The starting design was a 115-residue nanobody with no settled position on its target, an AsnC/Lrp transcription regulator ligand binding domain-containing protein from unclassified Thermoplasmata.

Target sequence: MVFAYVLISTKNSYEHEVAGKLSRLDEVVDVEPLLVEETALADPFFEDYALIVKIKADNSKILKKIVDDKIHTIYGVEKTKVASRPKF

Starting nanobody: EVQLVESGGGLVQTGDSLRLSCAASGSNVNLDRTAWFRQAPGKQRELVARVIIKDVTDYADFAKVRFTISRDTAKQTVYLQMSSLRPEDTAVYYCAVGQNGRAYWGQGTQVTVSS

Predicted starting complex, target first:
């Protein structure tokens, strides 16, 4: 069992719809909005991403399939990036 | 107002390790949204590593294996541990903190990697 965080950018005004569809996936542990302050252009840390989602999978191969086949295919999703914590 | 001061840069050789420090000062500094960027001469500033929400980290592809971002919140300090340095890593390294809808930047520290 592995966990990962995925950063998700959405089409304008699709943040809530995408968050709802993500939350219905069995593999999704949690969905949170990222803070998009007054302007996304003024925040270089989150300029492209609106949501962060925690997912679970049996192994890293299945994790990649979940991202590619179940998450990236949701209408309104533009970009996905697996955020990782470096191992020591 | 948040102030950031980078340190730890210098001239090193290919294959060396180097740790950069970023000391943050000011009232109510929050290091939950912090990053390292770098800029080589004639190039655009690019992300090296960032912290997103507590302990979630994100790295540029070139940094995923060789660099580690970390924080010491008691000291209000952000670190970038760099290993297996290459001449292509030569750049001014900047730390940044995202807070209250704006980014605060340090003045940068030069890292030069010789062959």
């Amino acid at each position: 069992m592995v966990f990962a965080y995925v950063l998700i950018s959405t089409k304008n005004s699709y943040e809530h719809e995408v968050a709802g569809k993500l939350s219905r996936l069995d593999e999704v542990v949690d969905v949170e909005p990222l803070l998009v302050e007054e302007t996304a252009l003024a925040d270089p840390f989150f300029e492209d991403y609106a949501l962060i989602v925690k997912i679970k999978a049996d192994n890293s191969k299945i994790l990649k399939k979940i991202v590619d086949d179940k998450i990236h295919t949701i209408y309104g999703v533009e970009k996905t990036k697996v955020a990782s914590r470096p191992k020591f | 107002e948040v102030q950031l001061v980078e340190s730890g840069g210098g001239l090193v050789q290919t294959g060396d390790s180097l740790r950069l420090s970023c000391a943050a000062s000011g009232s109510n500094v929050n290091l939950d949204r912090t990053a390292w960027f770098r800029q080589a001469p004639g190039k655009q500033r690019e992300l090296v590593a960032r912290v997103i929400i507590k302990d979630v980290t994100d790295y540029a592809d070139f940094a995923k294996v060789r660099f580690t971002i970390s924080r010491d919140t008691a000291k209000q300090t952000v670190y970038l541990q760099m290993s297996s340095l290459r001449p292509e890593d030569t750049a001014v390294y900047y730390c940044a903190v995202g807070q209250n809808g704006r980014a605060y930047w340090g003045q940068g520290t030069q890292v030069t990697v010789s062959s």

All structures and binding effects here were computed rather than measured, and could be mistaken. Each mutant was made from the parent sequence, meaning the best design up to that point. Numbering runs sequentially along each chain and follows no antibody scheme.

## Mutant 1

The swaps p.Asp55Glu/p.Asp58Met/p.Tyr59Arg changed three CDR2 residues with no established partners. This variant was predicted to be a weaker binder than the parent sequence. Making the loop more positive left the nanobody without a reliable placement, so contacts could not explain the decline.

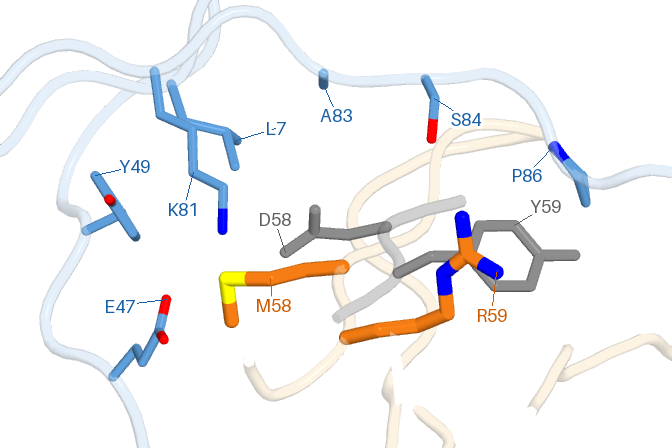
The swaps p.Asp58Met/p.Tyr59Arg, with old side chains gray, new ones orange, and target residues including Glu47 and Lys81 blue. Only one of the repeated predictions is pictured each time, with dashes for its possible hydrogen bonds; a bond that most other predictions lack is treated as absent in the text.

## Mutant 2

With p.Asp58Asn/p.Val97Phe, CDR2 lost a charge and CDR3 gained a ring, at positions whose contacts were unknown. If adopted, the pair was expected to hold the target more weakly. No dependable complex emerged to suggest why.

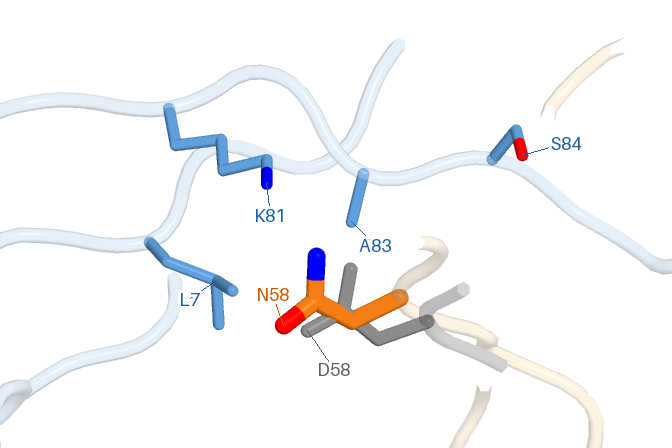
The swap p.Asp58Asn with target Leu7, Lys81, Ala83 and Ser84.

## Mutant 3

The swaps p.Arg33Lys/p.Asp58Ser/p.Gly98Asn put a different polar residue in each CDR, none of which had defined contacts. The interface was predicted to bind worse, and its geometry remained unresolved.

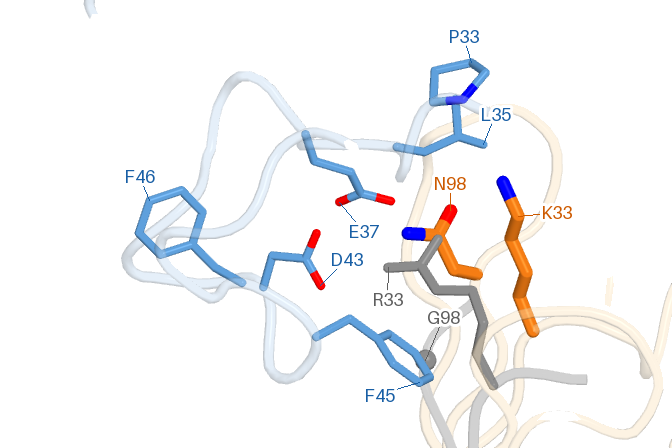
The swaps p.Arg33Lys/p.Gly98Asn with target Asp43, Phe45 and Phe46.

## Mutant 4

In p.Tyr59Glu/p.Val97Met/p.Gly98Tyr, an acid entered CDR2 and CDR3 grew bulkier, again at positions without known partners. Together they left the computed affinity about the same. The nanobody still lacked a convincing position, and the parent sequence was kept.

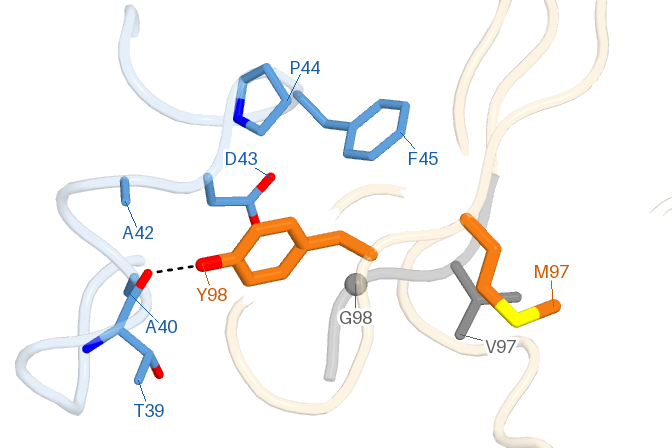
The swaps p.Val97Met/p.Gly98Tyr with target Asp43, Pro44 and Phe45.

## Mutant 5

The pair p.Ile52Arg/p.Ala103Met put long, flexible side chains, one of them charged, in place of nonpolar residues with no assigned contacts. This variant was modelled as a weaker binder than the parent sequence. Its placement was too uncertain to reveal a cause.

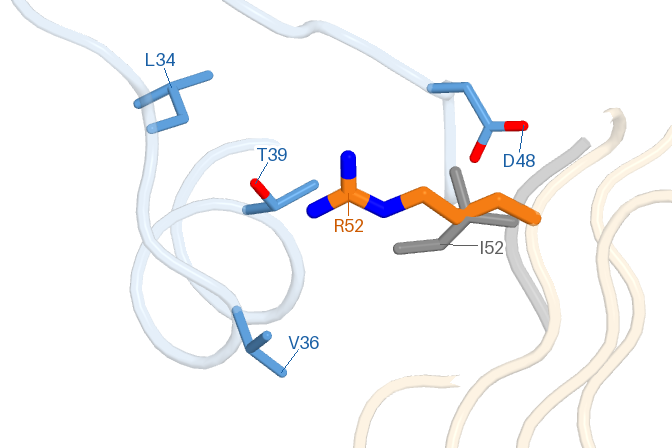
The swap p.Ile52Arg with target Leu34, Val36 and Asp48, the old binder overlaid on the new pose.

## Mutant 6

The swaps p.Thr57Ser/p.Tyr59Ser shrank two CDR2 residues of unknown role while keeping a hydroxyl on each. With them, the target was expected to be held more weakly. The trimmed loop found no clear site.

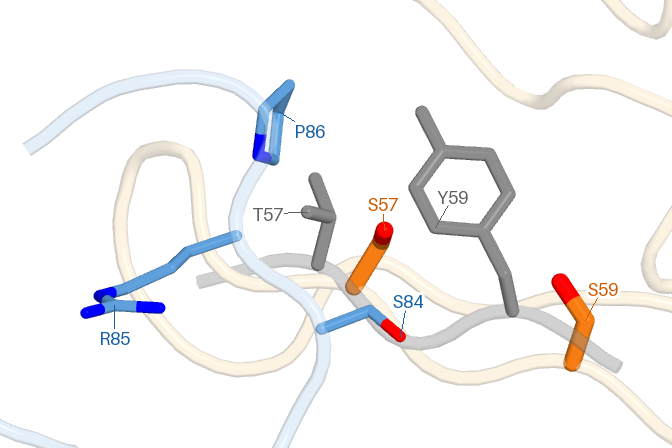
The swaps p.Thr57Ser/p.Tyr59Ser with target Ser84, Arg85 and Pro86.

## Mutant 7

In p.Ala35Gly/p.Ile53Thr/p.Val56Tyr, CDR1 lost a methyl group and CDR2 exchanged two aliphatic residues for hydroxyl-bearing ones. None of the old residues had defined contacts. The interface was predicted to bind far better, and this mutant became the parent sequence.

The nanobody now had a credible position. Its Tyr56 lay against target Phe3, Ala4, Tyr5, Ala83, Ser84 and Arg85, hydrogen bonding to the arginine. Binder Thr53 rested on target Tyr5, while binder Gly35 only grazed target Phe45. A broad ring with a polar tip plausibly suited this patch of strands, although the three swaps shared the credit.

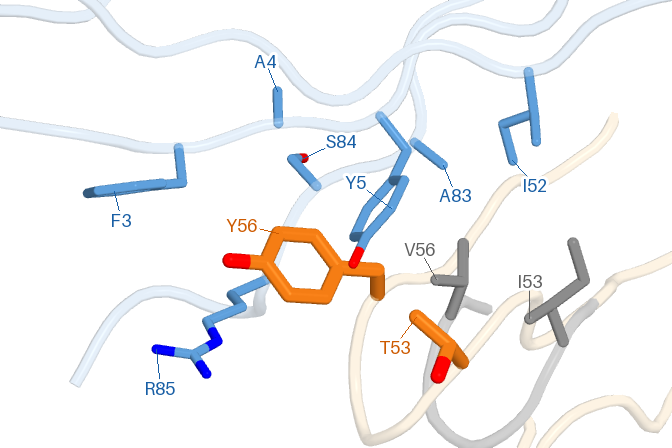
The swaps p.Ile53Thr/p.Val56Tyr with target Phe3, Tyr5, Ala83 and Arg85.

## Mutant 8

The pair p.Thr34Trp/p.Asp55Tyr replaced a threonine that brushed target Phe45 and an aspartate that sat against target Arg85 and Pro86, forming a salt bridge with the arginine. Predicted affinity was severely compromised. The nanobody lost its defined position, perhaps because the charge pair was gone or the tryptophan crowded CDR1.

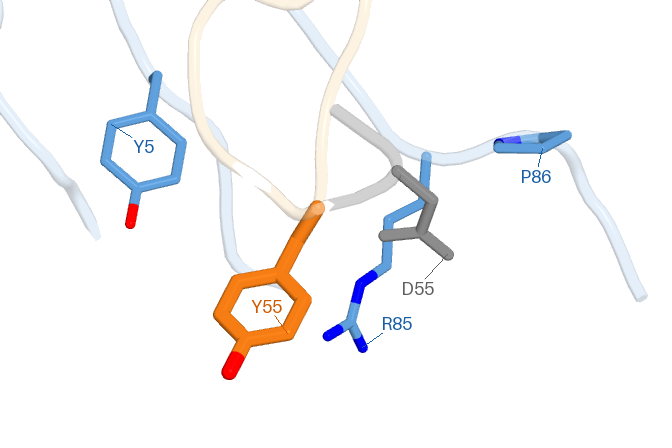
The swap p.Asp55Tyr, overlaid on the parent pose, with target Arg85 and Pro86.

## Mutant 9

Before p.Ile52Leu/p.Ala103Gly, binder Ile52 nestled among target Tyr5, Phe46, Ala83 and the target's own Ile52, while binder Ala103 skimmed target Asp43 and Phe45. The variant was predicted to be a far weaker binder than the parent sequence.

The new leucine met target Leu7 and Ile52, and the glycine backbone hydrogen bonded to target Asp43. Some contacts appeared elsewhere, but binder Phe37, Thr53 and Tyr56 lost their packing against target Glu47, Tyr5 and Phe3, respectively. Leucine branches farther from the backbone than isoleucine, which may have shifted CDR2, and glycine may have loosened CDR3.

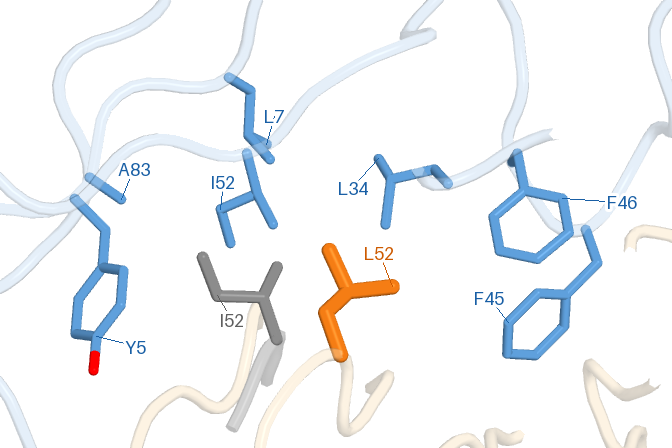
The swap p.Ile52Leu with target Tyr5, Leu7, Phe46 and Ile52.

## Mutant 10

The swaps p.Thr34Val/p.Ile52Tyr/p.Ala103Leu changed that same well-packed isoleucine and two residues at the fringe of target Phe45. If adopted, they were expected to hold the target far more weakly. No reliable complex remained, possibly because tyrosine was too large for the hydrophobic spot that isoleucine had filled.

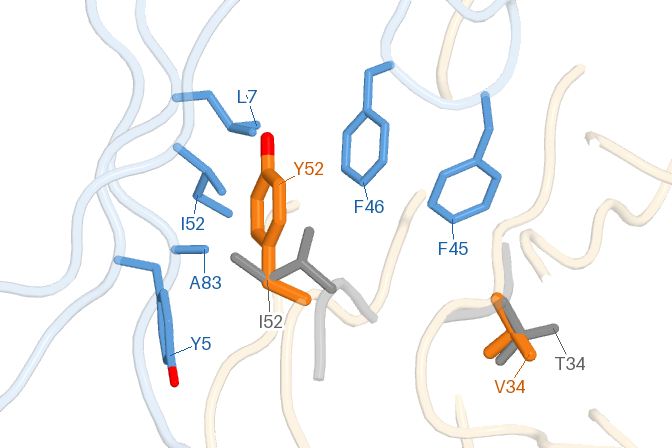
The swaps p.Thr34Val/p.Ile52Tyr, overlaid on the parent pose, with target Tyr5, Phe45 and Phe46.

## Mutant 11

With p.Arg33Lys/p.Gly101Tyr, the binder exchanged an arginine that formed a salt bridge with target Glu32 and leaned on target Phe45 and Phe46. The glycine had only just reached target Val36 and Asp43. The interface was predicted to bind far worse, and its arrangement became uncertain. Lysine kept the charge but lacked the flat guanidinium group that may have suited those rings, though the added tyrosine could also have interfered.

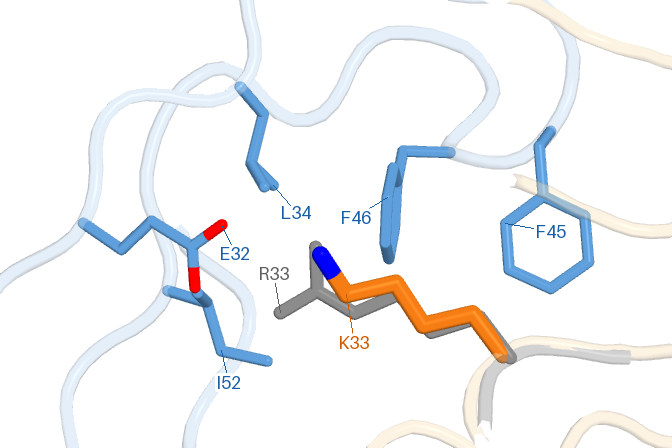
The swap p.Arg33Lys, overlaid on the parent pose, with target Glu32, Phe45 and Phe46.

## Mutant 12

The pair p.Ile52Tyr/p.Tyr59Trp enlarged the isoleucine on the target's hydrophobic patch and a tyrosine whose backbone hydrogen bonded to target Lys81. Computed affinity fell sharply, and the nanobody could no longer be placed. A backbone bond need not depend on the side chain, so crowding at binder position 52 was again a suspect, though tryptophan was not cleared.

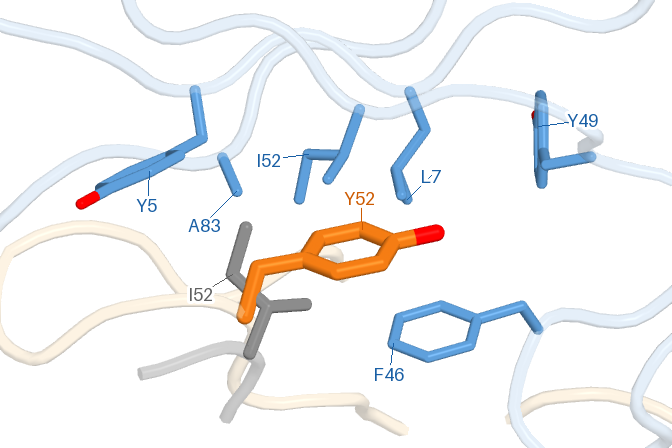
The swap p.Ile52Tyr, overlaid on the parent pose, with target Tyr5, Leu7 and Phe46.

## Mutant 13

In p.Asp58Arg/p.Gly101Arg, the outgoing aspartate had touched target Ala83 and formed a salt bridge with target Lys81, while the glycine had grazed target Val36 and Asp43. This variant was modelled as a much weaker binder than the parent sequence. It had no trustworthy position, plausibly because attraction to the target's lysine had turned into repulsion.

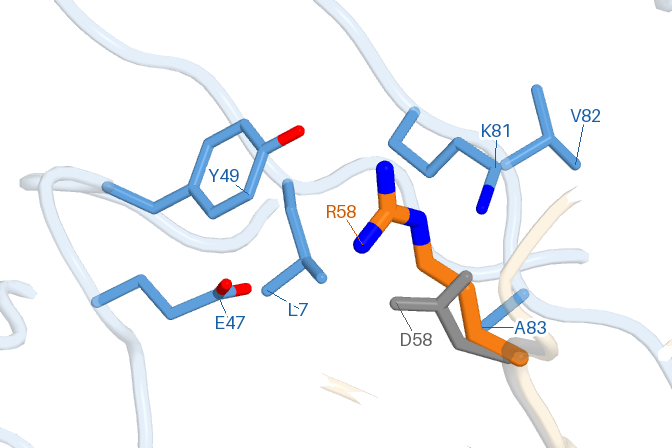
The swap p.Asp58Arg, overlaid on the parent pose, with target Glu47, Lys81 and Ala83.

## Mutant 14

The swaps p.Val51Tyr/p.Gly98Trp put aromatic rings at two positions that had scarcely reached target Phe45. With them, the target was expected to be held more tightly, and both entered the parent sequence.

Binder Trp98 packed against target Phe45 and Phe46, whereas the new tyrosine remained peripheral. Binder Ile52 also gained contact with target Leu7, and binder Phe37 lost its packing against target Glu47. Covering two loop phenylalanines with a large indole seemed the likeliest benefit, but neither swap was tested alone.

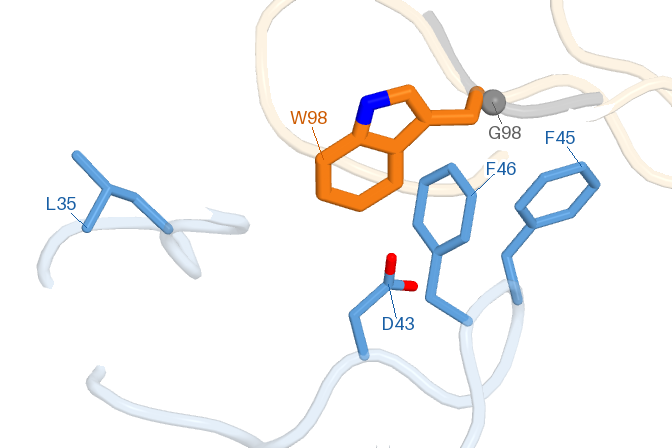
The swap p.Gly98Trp with target Asp43, Phe45 and Phe46.

## Mutant 15

The pair p.Ile52Val/p.Ala103Thr shortened the isoleucine touching target Tyr5, Leu7, Phe46 and Ala83, and enlarged the alanine bordering target Asp43 and Phe45. The interface was predicted to bind better, making this the new parent sequence.

The valine fitted against target Leu7, Ile52 and Ala83, while the threonine hydrogen bonded to target Asp43 and rested on target Phe45. Valine may have preserved the fit by branching close to the backbone, as isoleucine does. Threonine's hydroxyl and methyl groups plausibly suited a site with both an acid and a ring.

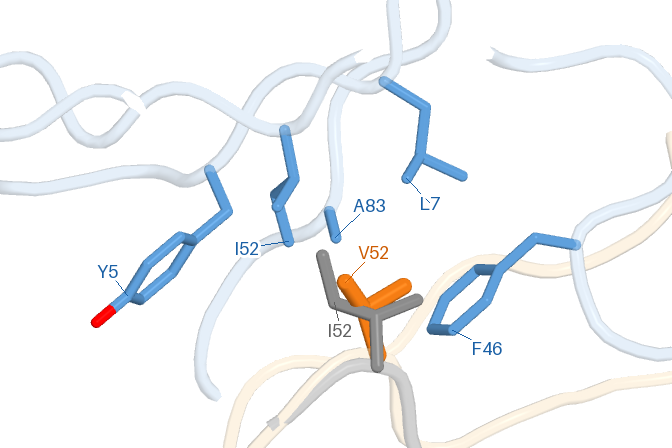
The swap p.Ile52Val with target Leu7, Ile52 and Ala83.

## Mutant 16

With p.Thr34Gly/p.Val52Lys, the binder changed a residue brushing target Phe45 and the valine seated against target Leu7, Ile52 and Ala83. Predicted affinity was greatly reduced, and no clear complex survived. Burying a charge among nonpolar residues was probably costly, and glycine may also have made CDR1 less rigid.

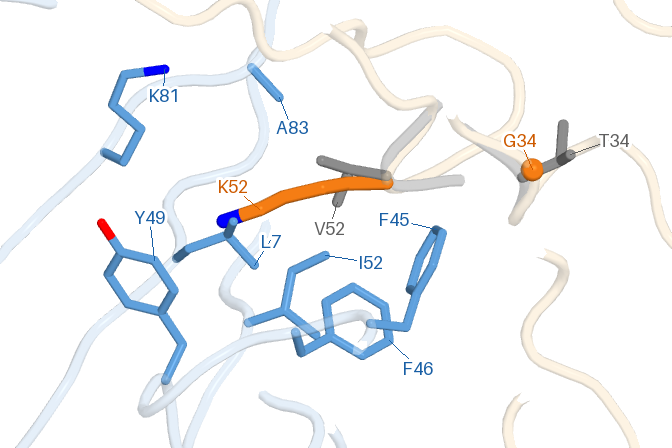
The swaps p.Thr34Gly/p.Val52Lys, overlaid on the parent pose, with target Leu7, Phe45 and Ile52.

## Mutant 17

The swaps p.Val52Leu/p.Trp98Phe replaced that same valine and the tryptophan, which covered target Phe45 and Phe46 and by now hydrogen bonded to target Asp43. The variant was predicted to be a far weaker binder than the parent sequence.

Phenylalanine touched the same partners but could not donate the hydrogen bond. Leucine kept target Leu7 and Ile52, yet it and binder Tyr56 and Asp58 all lost their packing against target Ala83. Binder Thr57 reached target Pro86, and binder Arg50 came near the like-charged target Lys81. As in mutant 9, leucine may have displaced CDR2.

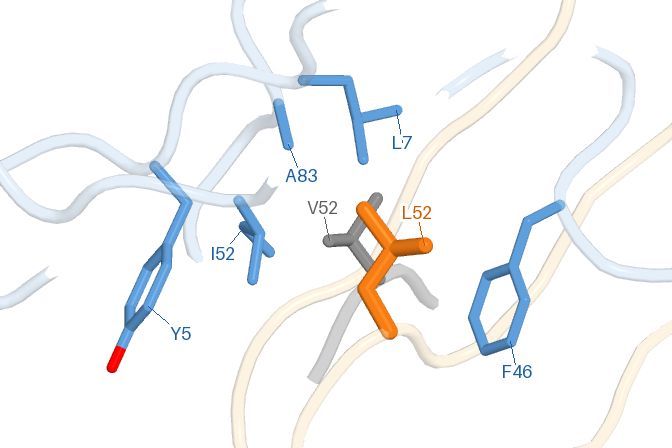
The swap p.Val52Leu with target Leu7, Ile52 and Ala83.

## Mutant 18

In p.Arg33Tyr/p.Asp55Glu/p.Gly101His, the outgoing arginine had paired with target Glu32 and lain against target Phe45 and Phe46. The aspartate by now only skimmed target Ser84, Arg85 and Pro86, and the glycine grazed target Asp43. If adopted, these swaps were expected to hold the target much more weakly.

Tyrosine kept the aromatic contacts but lost the salt bridge, and binder Val52 slipped off target Leu7. The glutamate formed a salt bridge with target Arg85, which also hydrogen bonded to binder Tyr56, and the histidine met target Val36. These gains apparently could not offset the losses.

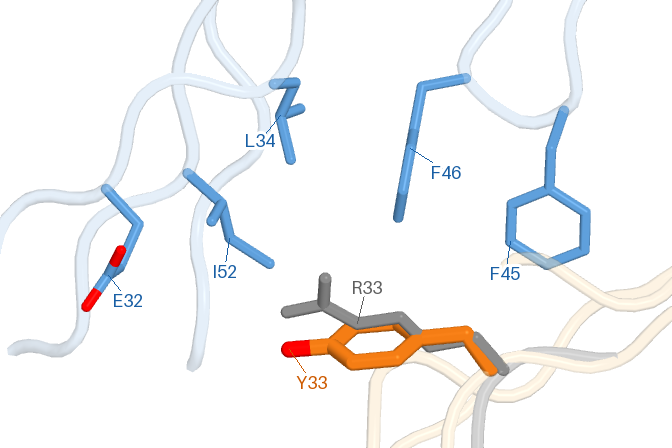
The swap p.Arg33Tyr with target Glu32, Phe45 and Phe46.

## Mutant 19

The swaps p.Tyr56Asp/p.Trp98Met/p.Thr103Lys replaced the tyrosine spanning the target's strands and two residues that each engaged target Asp43 and Phe45. The interface was predicted to bind far worse, with no dependable geometry. Removing both large rings probably stripped packing from two patches at once.

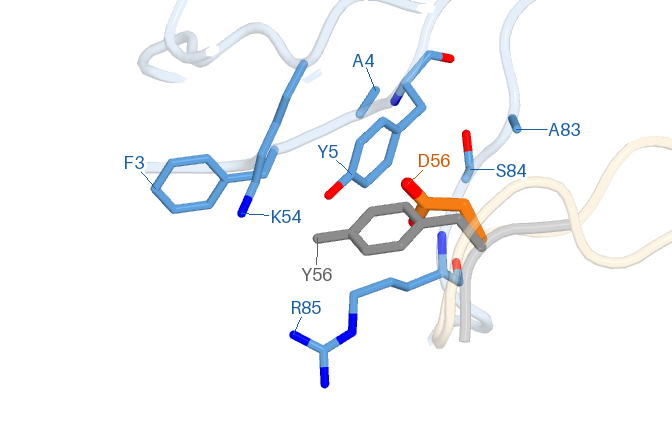
The swap p.Tyr56Asp, overlaid on the parent pose, with target Phe3, Tyr5 and Arg85.

## What the target wanted

The best design was mutant 15, which also carried the swaps of mutants 7 and 14. It had a well-defined modelled interface and was predicted to bind far better than the start.

Final nanobody: EVQLVESGGGLVQTGDSLRLSCAASGSNVNLDRTGWFRQAPGKQRELVARYVTKDYTDYADFAKVRFTISRDTAKQTVYLQMSSLRPEDTAVYYCAVWQNGRTYWGQGTQVTVSS

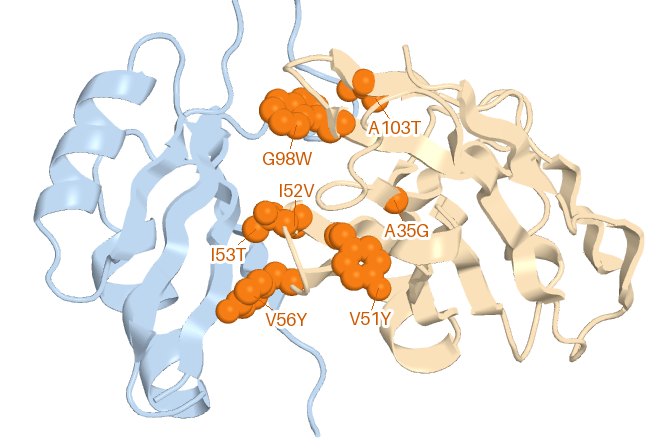
The whole final complex, with the target pale blue, the binder pale orange, and side chains that differ from the start as orange spheres.

On the target's strands, the predictions favored a broad aromatic residue at binder position 56, with Thr53 alongside, and a compact, nonpolar, beta-branched residue at position 52. Polar contacts completed this patch: binder Thr57 hydrogen bonded to the backbone of target Ser84, while binder Asp58 and the backbone of Tyr59 held target Lys81.

Around the target's Phe45 and Phe46 loop, they favored side chains that could both pack against rings and engage a nearby acid. Binder Trp98 and Thr103 hydrogen bonded to target Asp43, and binder Arg33 and Arg50 paired with target Glu32 and Glu47, respectively. Binder Phe37 and Ala96 added packing against target Phe45.

Because swaps always came in groups, each single-position preference remained an inference. Within that limit, the predictions favored keeping the binder's Arg33, its acid at 58 and its large rings at 56 and 98, and avoiding leucine, tyrosine or a positive charge at 52.